Target, a tail fiber assembly protein from Herbaspirillum (possibly one domain of it): MQTFAIIEKDMVVNIVLSDDTEQLARGLAQGQRAEGLPTDSSVAIGDRYAKGKFISCDRSPAPLALDMEQVLARNKVTYTGLMTIAGMAIEPLKDAAELGQATAEELSALAAWRQYRIDLSRVNLSADPVEWPAEPSATP

Starting binder, a nanobody (VHH): QVQLQESGGGLVQAGGSLRLSCAASGSTIRGKIVGWYRQAPGKQREFVAISIRFINVAAGSVKGRFTISRDNAKNTVYLQMNSLEPEDTAVYYCNVQGKRENYWGQGTQVTVSA

The predicted pose of the binder on its target:
Amino acid sequence: MQTFAIIEKDMVVNIVLSDDTEQLARGLAQGQRAEGLPTDSSVAIGDRYAKGKFISCDRSPAPLALDMEQVLARNKVTYTGLMTIAGMAIEPLKDAAELGQATAEELSALAAWRQYRIDLSRVNLSADPVEWPAEPSATP
Amino acid sequence: QVQLQESGGGLVQAGGSLRLSCAASGSTIRGKIVGWYRQAPGKQREFVAISIRFINVAAGSVKGRFTISRDNAKNTVYLQMNSLEPEDTAVYYCNVQGKRENYWGQGTQVTVSA
Repeated sequence: MQTFAIIEKDMVVNIVLSDDTEQLARGLAQGQRAEGLPTDSSVAIGDRYAKGKFISCDRSPAPLALDMEQVLARNKVTYTGLMTIAGMAIEPLKDAAELGQATAEELSALAAWRQYRIDLSRVNLSADPVEWPAEPSATP
Repeated sequence: QVQLQESGGGLVQAGGSLRLSCAASGSTIRGKIVGWYRQAPGKQREFVAISIRFINVAAGSVKGRFTISRDNAKNTVYLQMNSLEPEDTAVYYCNVQGKRENYWGQGTQVTVSA
């Protein structure tokens, strides 16, 4: 399996994998050509191909930060997951405490998970990154 | 410092499948929130899938088609992409949420041809 750059009008318009160069050649549109690429090539769509050489376009790294809508969406999903985990940890401990059956360790864990859940409820979901509270040292 | 390296991108025909991998080094991903994001040319980077311990969630646009998973022993995050569509063409980025900052990989290109 080899990588090929598909070139049209001196521009890389596609990058394809093929192990059959005759089939690849037959599949090219008029005005396209294929040039083989090394396995470790950094050639990408949008680069130019001129005089037998690939010329990188300026591909500034994508922004590291999400916009505010995406930050909030990601954080709400995260929050919901962490709250679910906390609830699952709390409910059997709460039952044991309410029935008078909790061990000292279970009471301590209950208090810690409840504090964690309170801390979660106060997180600023618009922050990037959020400083999520550390999970309690709960028994596995 | 967590360093992330994505792999598994490439060209695939519509309806096809790809599996992306994200190898983490410098710190364990165990207990951390990990995810996949993508950015198409001229568009904003968008959330694709996120994994929180045993809870995995995909964005609505890819729900049912993309599945995030992780292997804590290999310190690796995966994205299984099925039923790929041309609109899925983008650079896919792995993310690990640290205590005070997000760590991002360099991305891997996924191109879906009609």

The target site combines a helical face, including R74, V77, T78, G81, L82 and I85, with loops carrying L64, L66 and the stretch from D128 to T139. The nanobody, numbered sequentially along its chain, initially meets it through its framework and all three CDR loops. Every structure and every change in binding described here comes from computation, not measurement. Each variant is built on and compared with the baseline, the best design up to that point.

## Variant 1: E101->V

E101->V leaves predicted binding essentially unchanged. This CDR3 glutamate only grazes target P129, and valine finds no lasting partner. The binder shifts, losing the hydrogen bond from its Q97 to target W132 and the salt bridge from its R100 to target E131. The starting design remains the baseline.

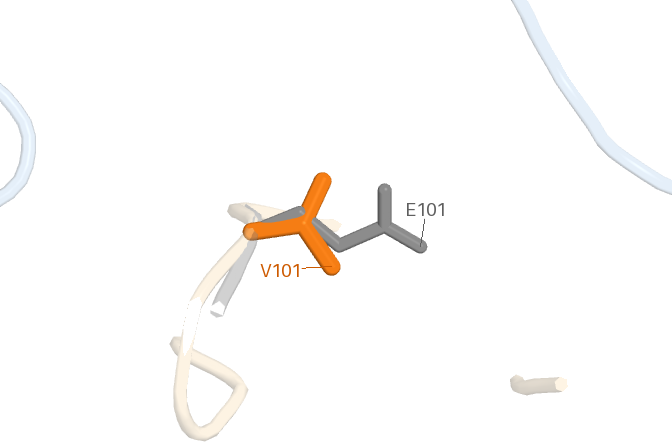
E101->V with no target residue close enough to draw; in close-ups, old side chains are gray, new ones orange and target residues blue. These views use one predicted model apiece and draw its polar contacts as dashes; the text counts only contacts that most of the models share.

## Variant 2: N102->D

With N102->D, predicted affinity holds about level. The CDR3 asparagine lies loosely against target R74, D128 and P129, whereas aspartate forms a salt bridge with R74. The binder moves and loses the same Q97 and R100 interactions as before, which may cancel the gain. The baseline stays.

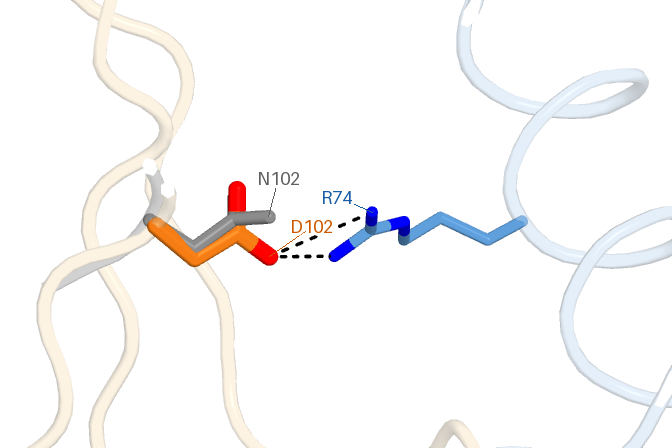
N102->D beside target R74, with the old binder laid onto the new pose.

## Variant 3: I33->R

I33->R is predicted to weaken binding and is dropped. In CDR1, isoleucine rests against target T78; with arginine, the binder cannot be placed reliably. A long, charged side chain may be hard to accommodate against this helix.

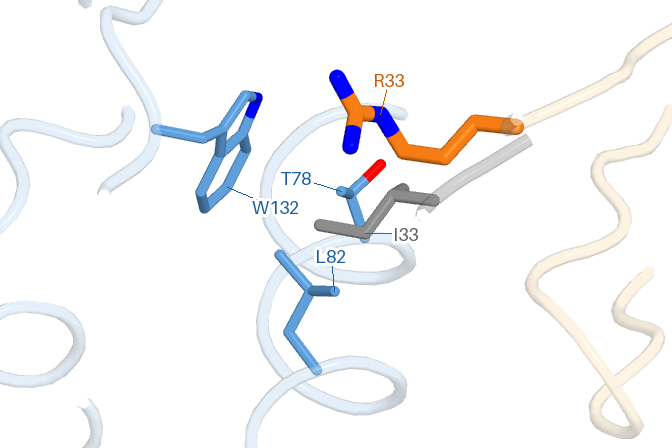
I33->R with target T78, L82 and W132.

## Variant 4: I33->Y, R53->L, N102->W

The combination of I33->Y, R53->L and N102->W is inferior by the score and is set aside. It puts large rings at 33 and 102 and removes the CDR2 arginine that touches target I85 and forms a salt bridge with E135. Crowding or the lost charge could be responsible, but the pose is uncertain and the effects cannot be separated.

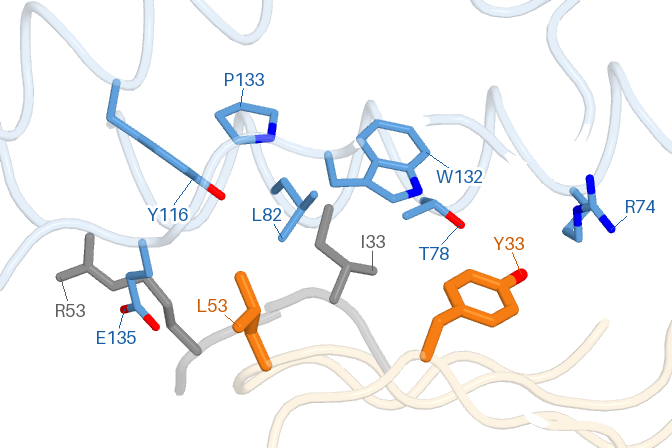
R53->L and I33->Y among target R74, T78, L82, Y116, W132, P133 and E135.

## Variant 5: I50->L

I50->L makes no real difference to predicted binding. Both isomers lie against target R74 and V77, suggesting that this CDR2 position accepts either hydrophobic shape. A new contact between binder Q109 and target I45 brings no evident benefit, and the baseline keeps isoleucine.

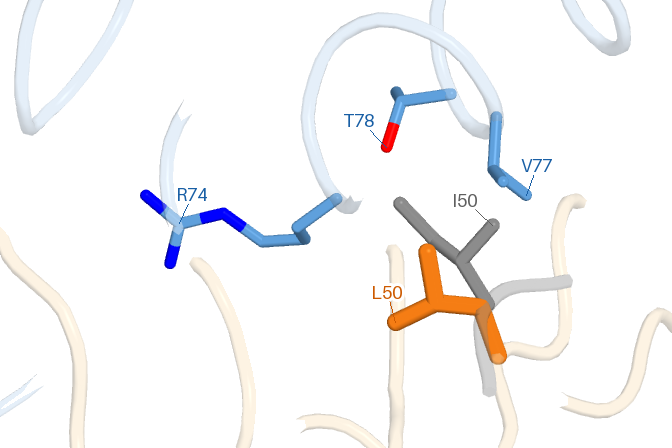
I50->L next to target R74, V77 and T78.

## Variant 6: I55->D

Predicted affinity falls with I55->D, which is not kept. This CDR2 isoleucine covers target G81, T84 and I85, and the aspartate variant has no dependable pose. A carboxylate here would probably shed water without finding a positive partner.

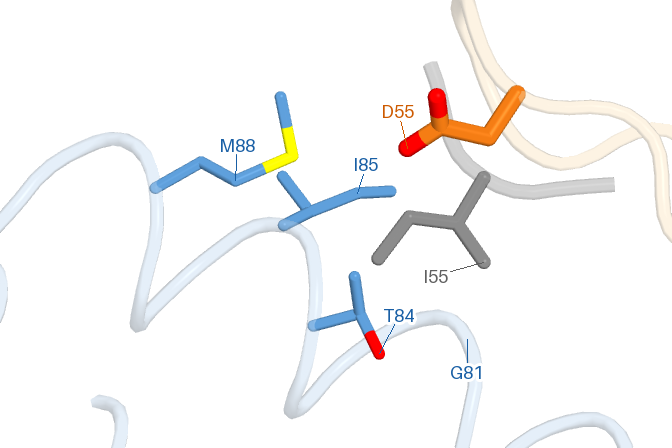
I55->D facing target G81, T84, I85 and M88.

## Variant 7: N102->Y

N102->Y is predicted to strengthen binding. As the binder repositions, asparagine's glancing contacts give way to hydrogen bonds with target R74 and D128 and close contact with R74 and P129. Tyrosine plausibly suits this mixed surface because it offers both a broad ring and a hydroxyl that can donate and accept hydrogen bonds. This variant becomes the baseline.

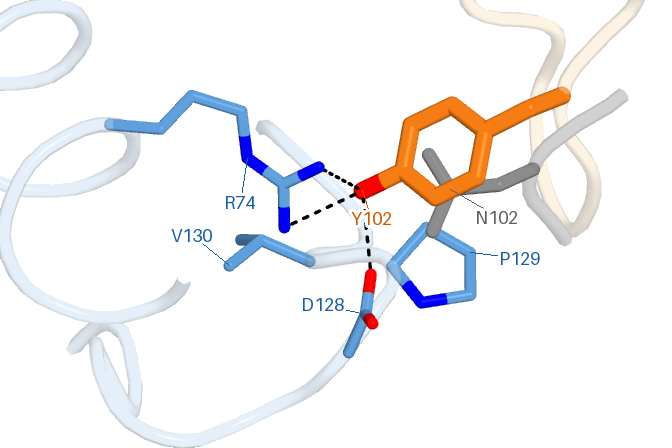
N102->Y with target R74, D128, P129 and V130.

## Variant 8: I33->P, I52->T, F54->I

Together, I33->P, I52->T and F54->I are superior by the score, and all three are carried forward. Position 33 stays peripheral: isoleucine brushes target T78 and W132, and proline only W132. At 52, hydrophobic contact with target T78 and L82 is exchanged for a hydrogen bond to E135. F54 lies on target I85 and M88, whereas I54 nestles among L82, I85, W113, Y116 and E135, with a backbone hydrogen bond to E135.

In the shifted pose, binder R53 leaves target I85 and gains hydrogen bonds from its own backbone to E135 and to the backbone of P136. Binder I55 trades target T84 for T78. CDR2 appears to settle between the helices and the E135 loop, though this variant cannot credit any one mutation.

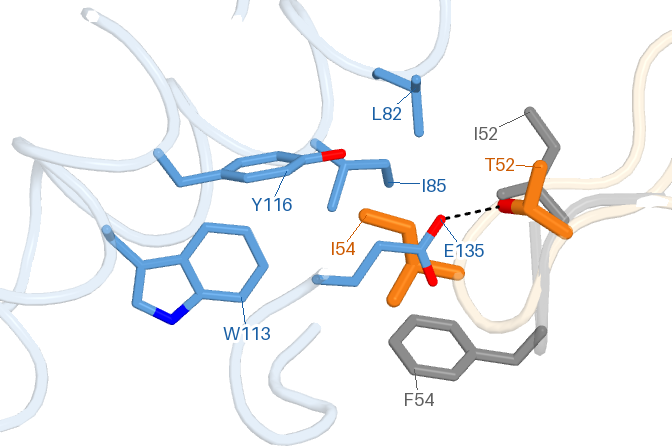
F54->I and I52->T among target L82, I85, W113, Y116 and E135, with the old binder laid onto the new pose.

## Variant 9: V57->I

Predicted binding is reduced by V57->I, so valine stays. Both CDR2 residues touch target V77, but binder I54 loses its contact with target Y116. The extra carbon may nudge the loop out of its best fit.

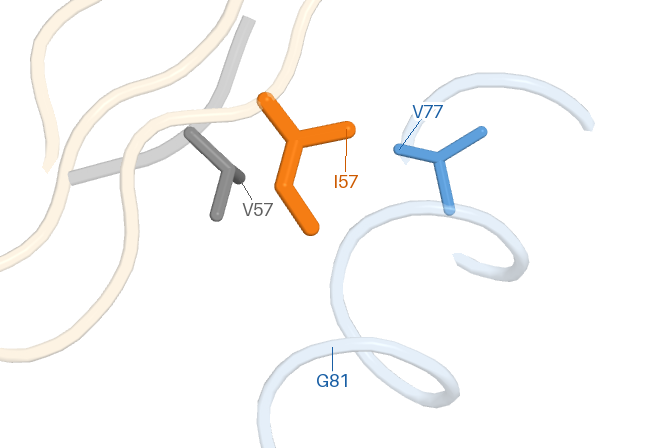
V57->I near target V77 and G81.

## Variant 10: I55->T

I55->T is far inferior by the score and is discarded. The baseline isoleucine spans target T78, G81 and L82; with threonine, no trustworthy pose emerges. Taken with I55->D, this suggests that the patch needs a sizeable nonpolar side chain to fill the space above the glycine.

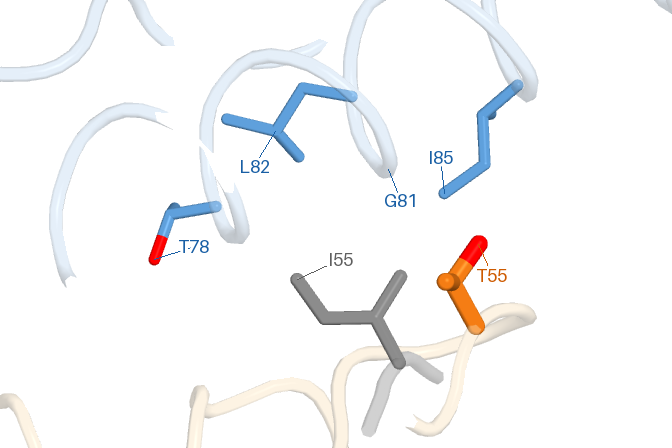
I55->T with target T78, G81, L82 and I85.

## Variant 11: I54->F

Restoring phenylalanine with I54->F makes predicted affinity fall sharply. The binder's placement becomes uncertain without the isoleucine that sits among target L82, I85, W113, Y116 and E135. Phenylalanine is accommodated in the earlier pose, but its ring is probably too bulky for the pocket that CDR2 now uses. I54 is retained.

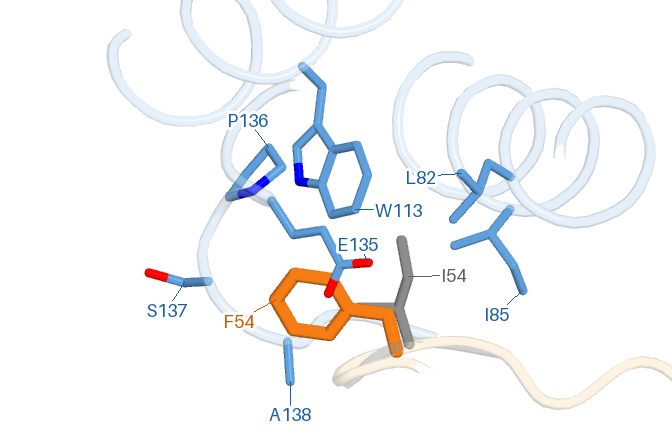
I54->F laid onto the baseline pose, among target L82, I85, W113, E135, P136, S137 and A138.

## Variant 12: T52->S, I54->V, Y102->H

T52->S, I54->V and Y102->H are jointly predicted to weaken binding greatly, and none is kept. They shrink the residues that bond to target E135, fill the pocket by W113, and bridge R74 and D128, respectively. Even conservative trimming may loosen the fit, but the complex is too uncertain to show which loss matters.

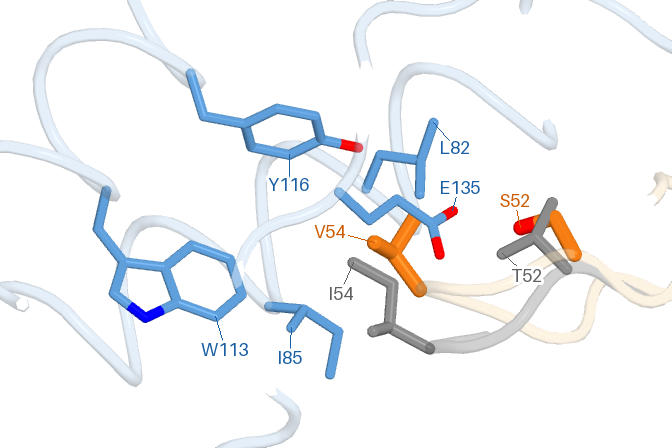
I54->V and T52->S laid onto the baseline pose, with target L82, I85, W113, Y116 and E135.

## Variant 13: R53->L, I55->P, Y102->Q

With R53->L, I55->P and Y102->Q, predicted binding is greatly reduced, and the baseline stands. Leucine cannot keep the salt bridge to target E135, proline may distort CDR2 over T78, G81 and L82, and glutamine lacks the ring that covers P129. No reliable pose is found, and any of the three could contribute.

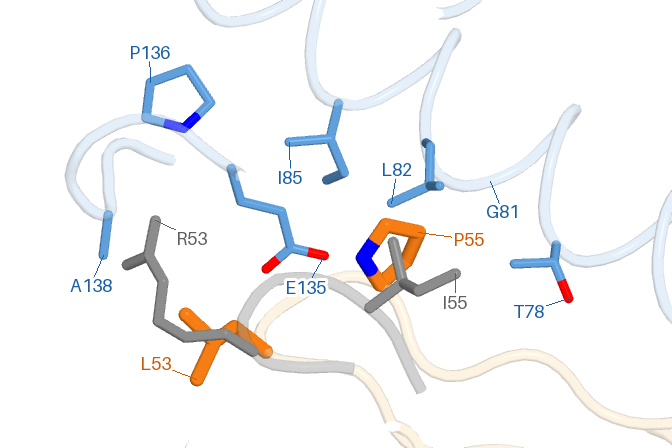
R53->L and I55->P laid onto the baseline pose, with target T78, G81, L82, I85, E135, P136 and A138.

## Variant 14: Y103->D

Predicted affinity rises with Y103->D, which joins the baseline. Neither residue at this CDR3 position makes a persistent contact with the target, so the contacts do not explain the gain. An indirect effect on the loop is possible.

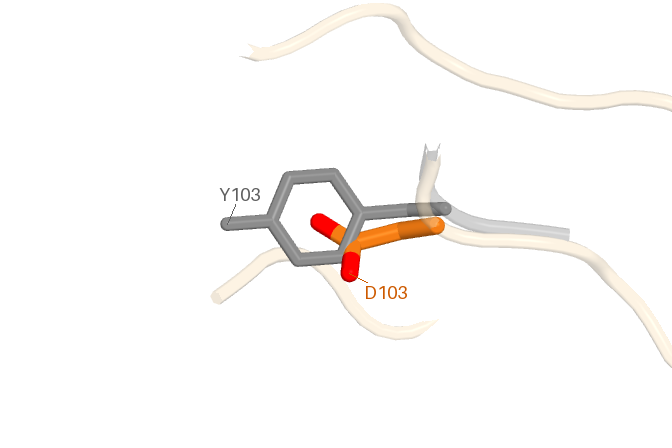
Y103->D, with the old binder laid onto the new pose and no target residue close enough to draw.

## Variant 15: I54->N, G98->M, Y102->D

The set I54->N, G98->M and Y102->D is much inferior by the score and is not adopted. It puts an amide into the largely hydrophobic pocket of target L82, I85 and W113, adds bulk where glycine skims P129, and replaces the tyrosine bonded to R74 and D128. All three are plausible costs, unresolved because the binder has no convincing placement.

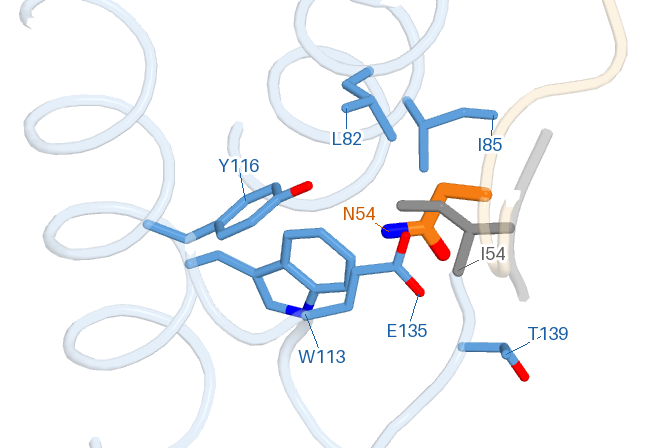
I54->N laid onto the baseline pose, among target L82, I85, W113, Y116, E135 and T139.

## Variant 16: T52->S

On its own, T52->S is predicted to weaken binding substantially, so threonine stays. Serine keeps a hydroxyl but loses the hydrogen bond to target E135 and has no stable contact. The binder shifts: its Y37 lets go of target R74, its R45 trades target L64 for A62, and its F47 gains target A73 and V77. Threonine's methyl group may hold the hydroxyl in position. This mutation could by itself account for the outcome of variant 12.

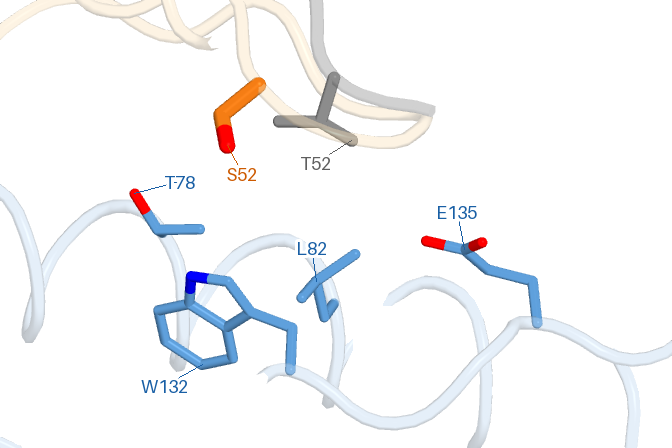
T52->S with target T78, L82, W132 and E135.

## The final design

The best design overall is variant 14: QVQLQESGGGLVQAGGSLRLSCAASGSTIRGKPVGWYRQAPGKQREFVAISTRIINVAAGSVKGRFTISRDNAKNTVYLQMNSLEPEDTAVYYCNVQGKREYDWGQGTQVTVSA

It carries I33->P, I52->T, F54->I, N102->Y and Y103->D. Its predicted binding is greatly improved over the start, with moderate confidence in the modelled interface.

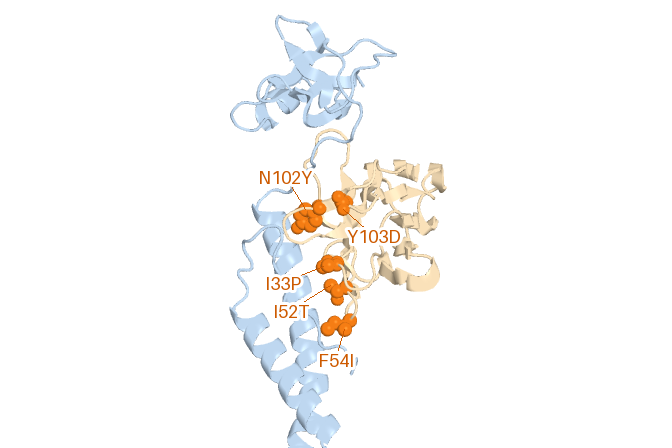
The whole final complex, with the target pale blue, the binder pale orange and side chains that differ from the start as orange spheres.

## What this target wants

The predictions favor a closely fitted CDR2. They prefer threonine at binder position 52 to hydrogen bond with target E135, isoleucine at 54 for the pocket of L82, I85 and W113, and isoleucine at 55 over T78, G81 and L82. Binder R53 pairs with target E135 and bonds to the backbone of P136, though it is never mutated alone. Valine suits 57, and 50 accepts isoleucine or leucine.

In CDR3, they favor tyrosine at 102, linking target R74 and D128 while covering P129, and aspartate at 103 for reasons that remain unclear. The unmutated framework supports the modelled interface, with binder Y37 and F47 holding target R74 and Q70, and binder R45 against target L64 and L66.

The predictions argue against polar or charged residues at 55, extra bulk at 57, arginine at 33 and, once CDR2 occupies its pocket, phenylalanine at 54 or serine at 52. In that loop, a single methyl group can matter.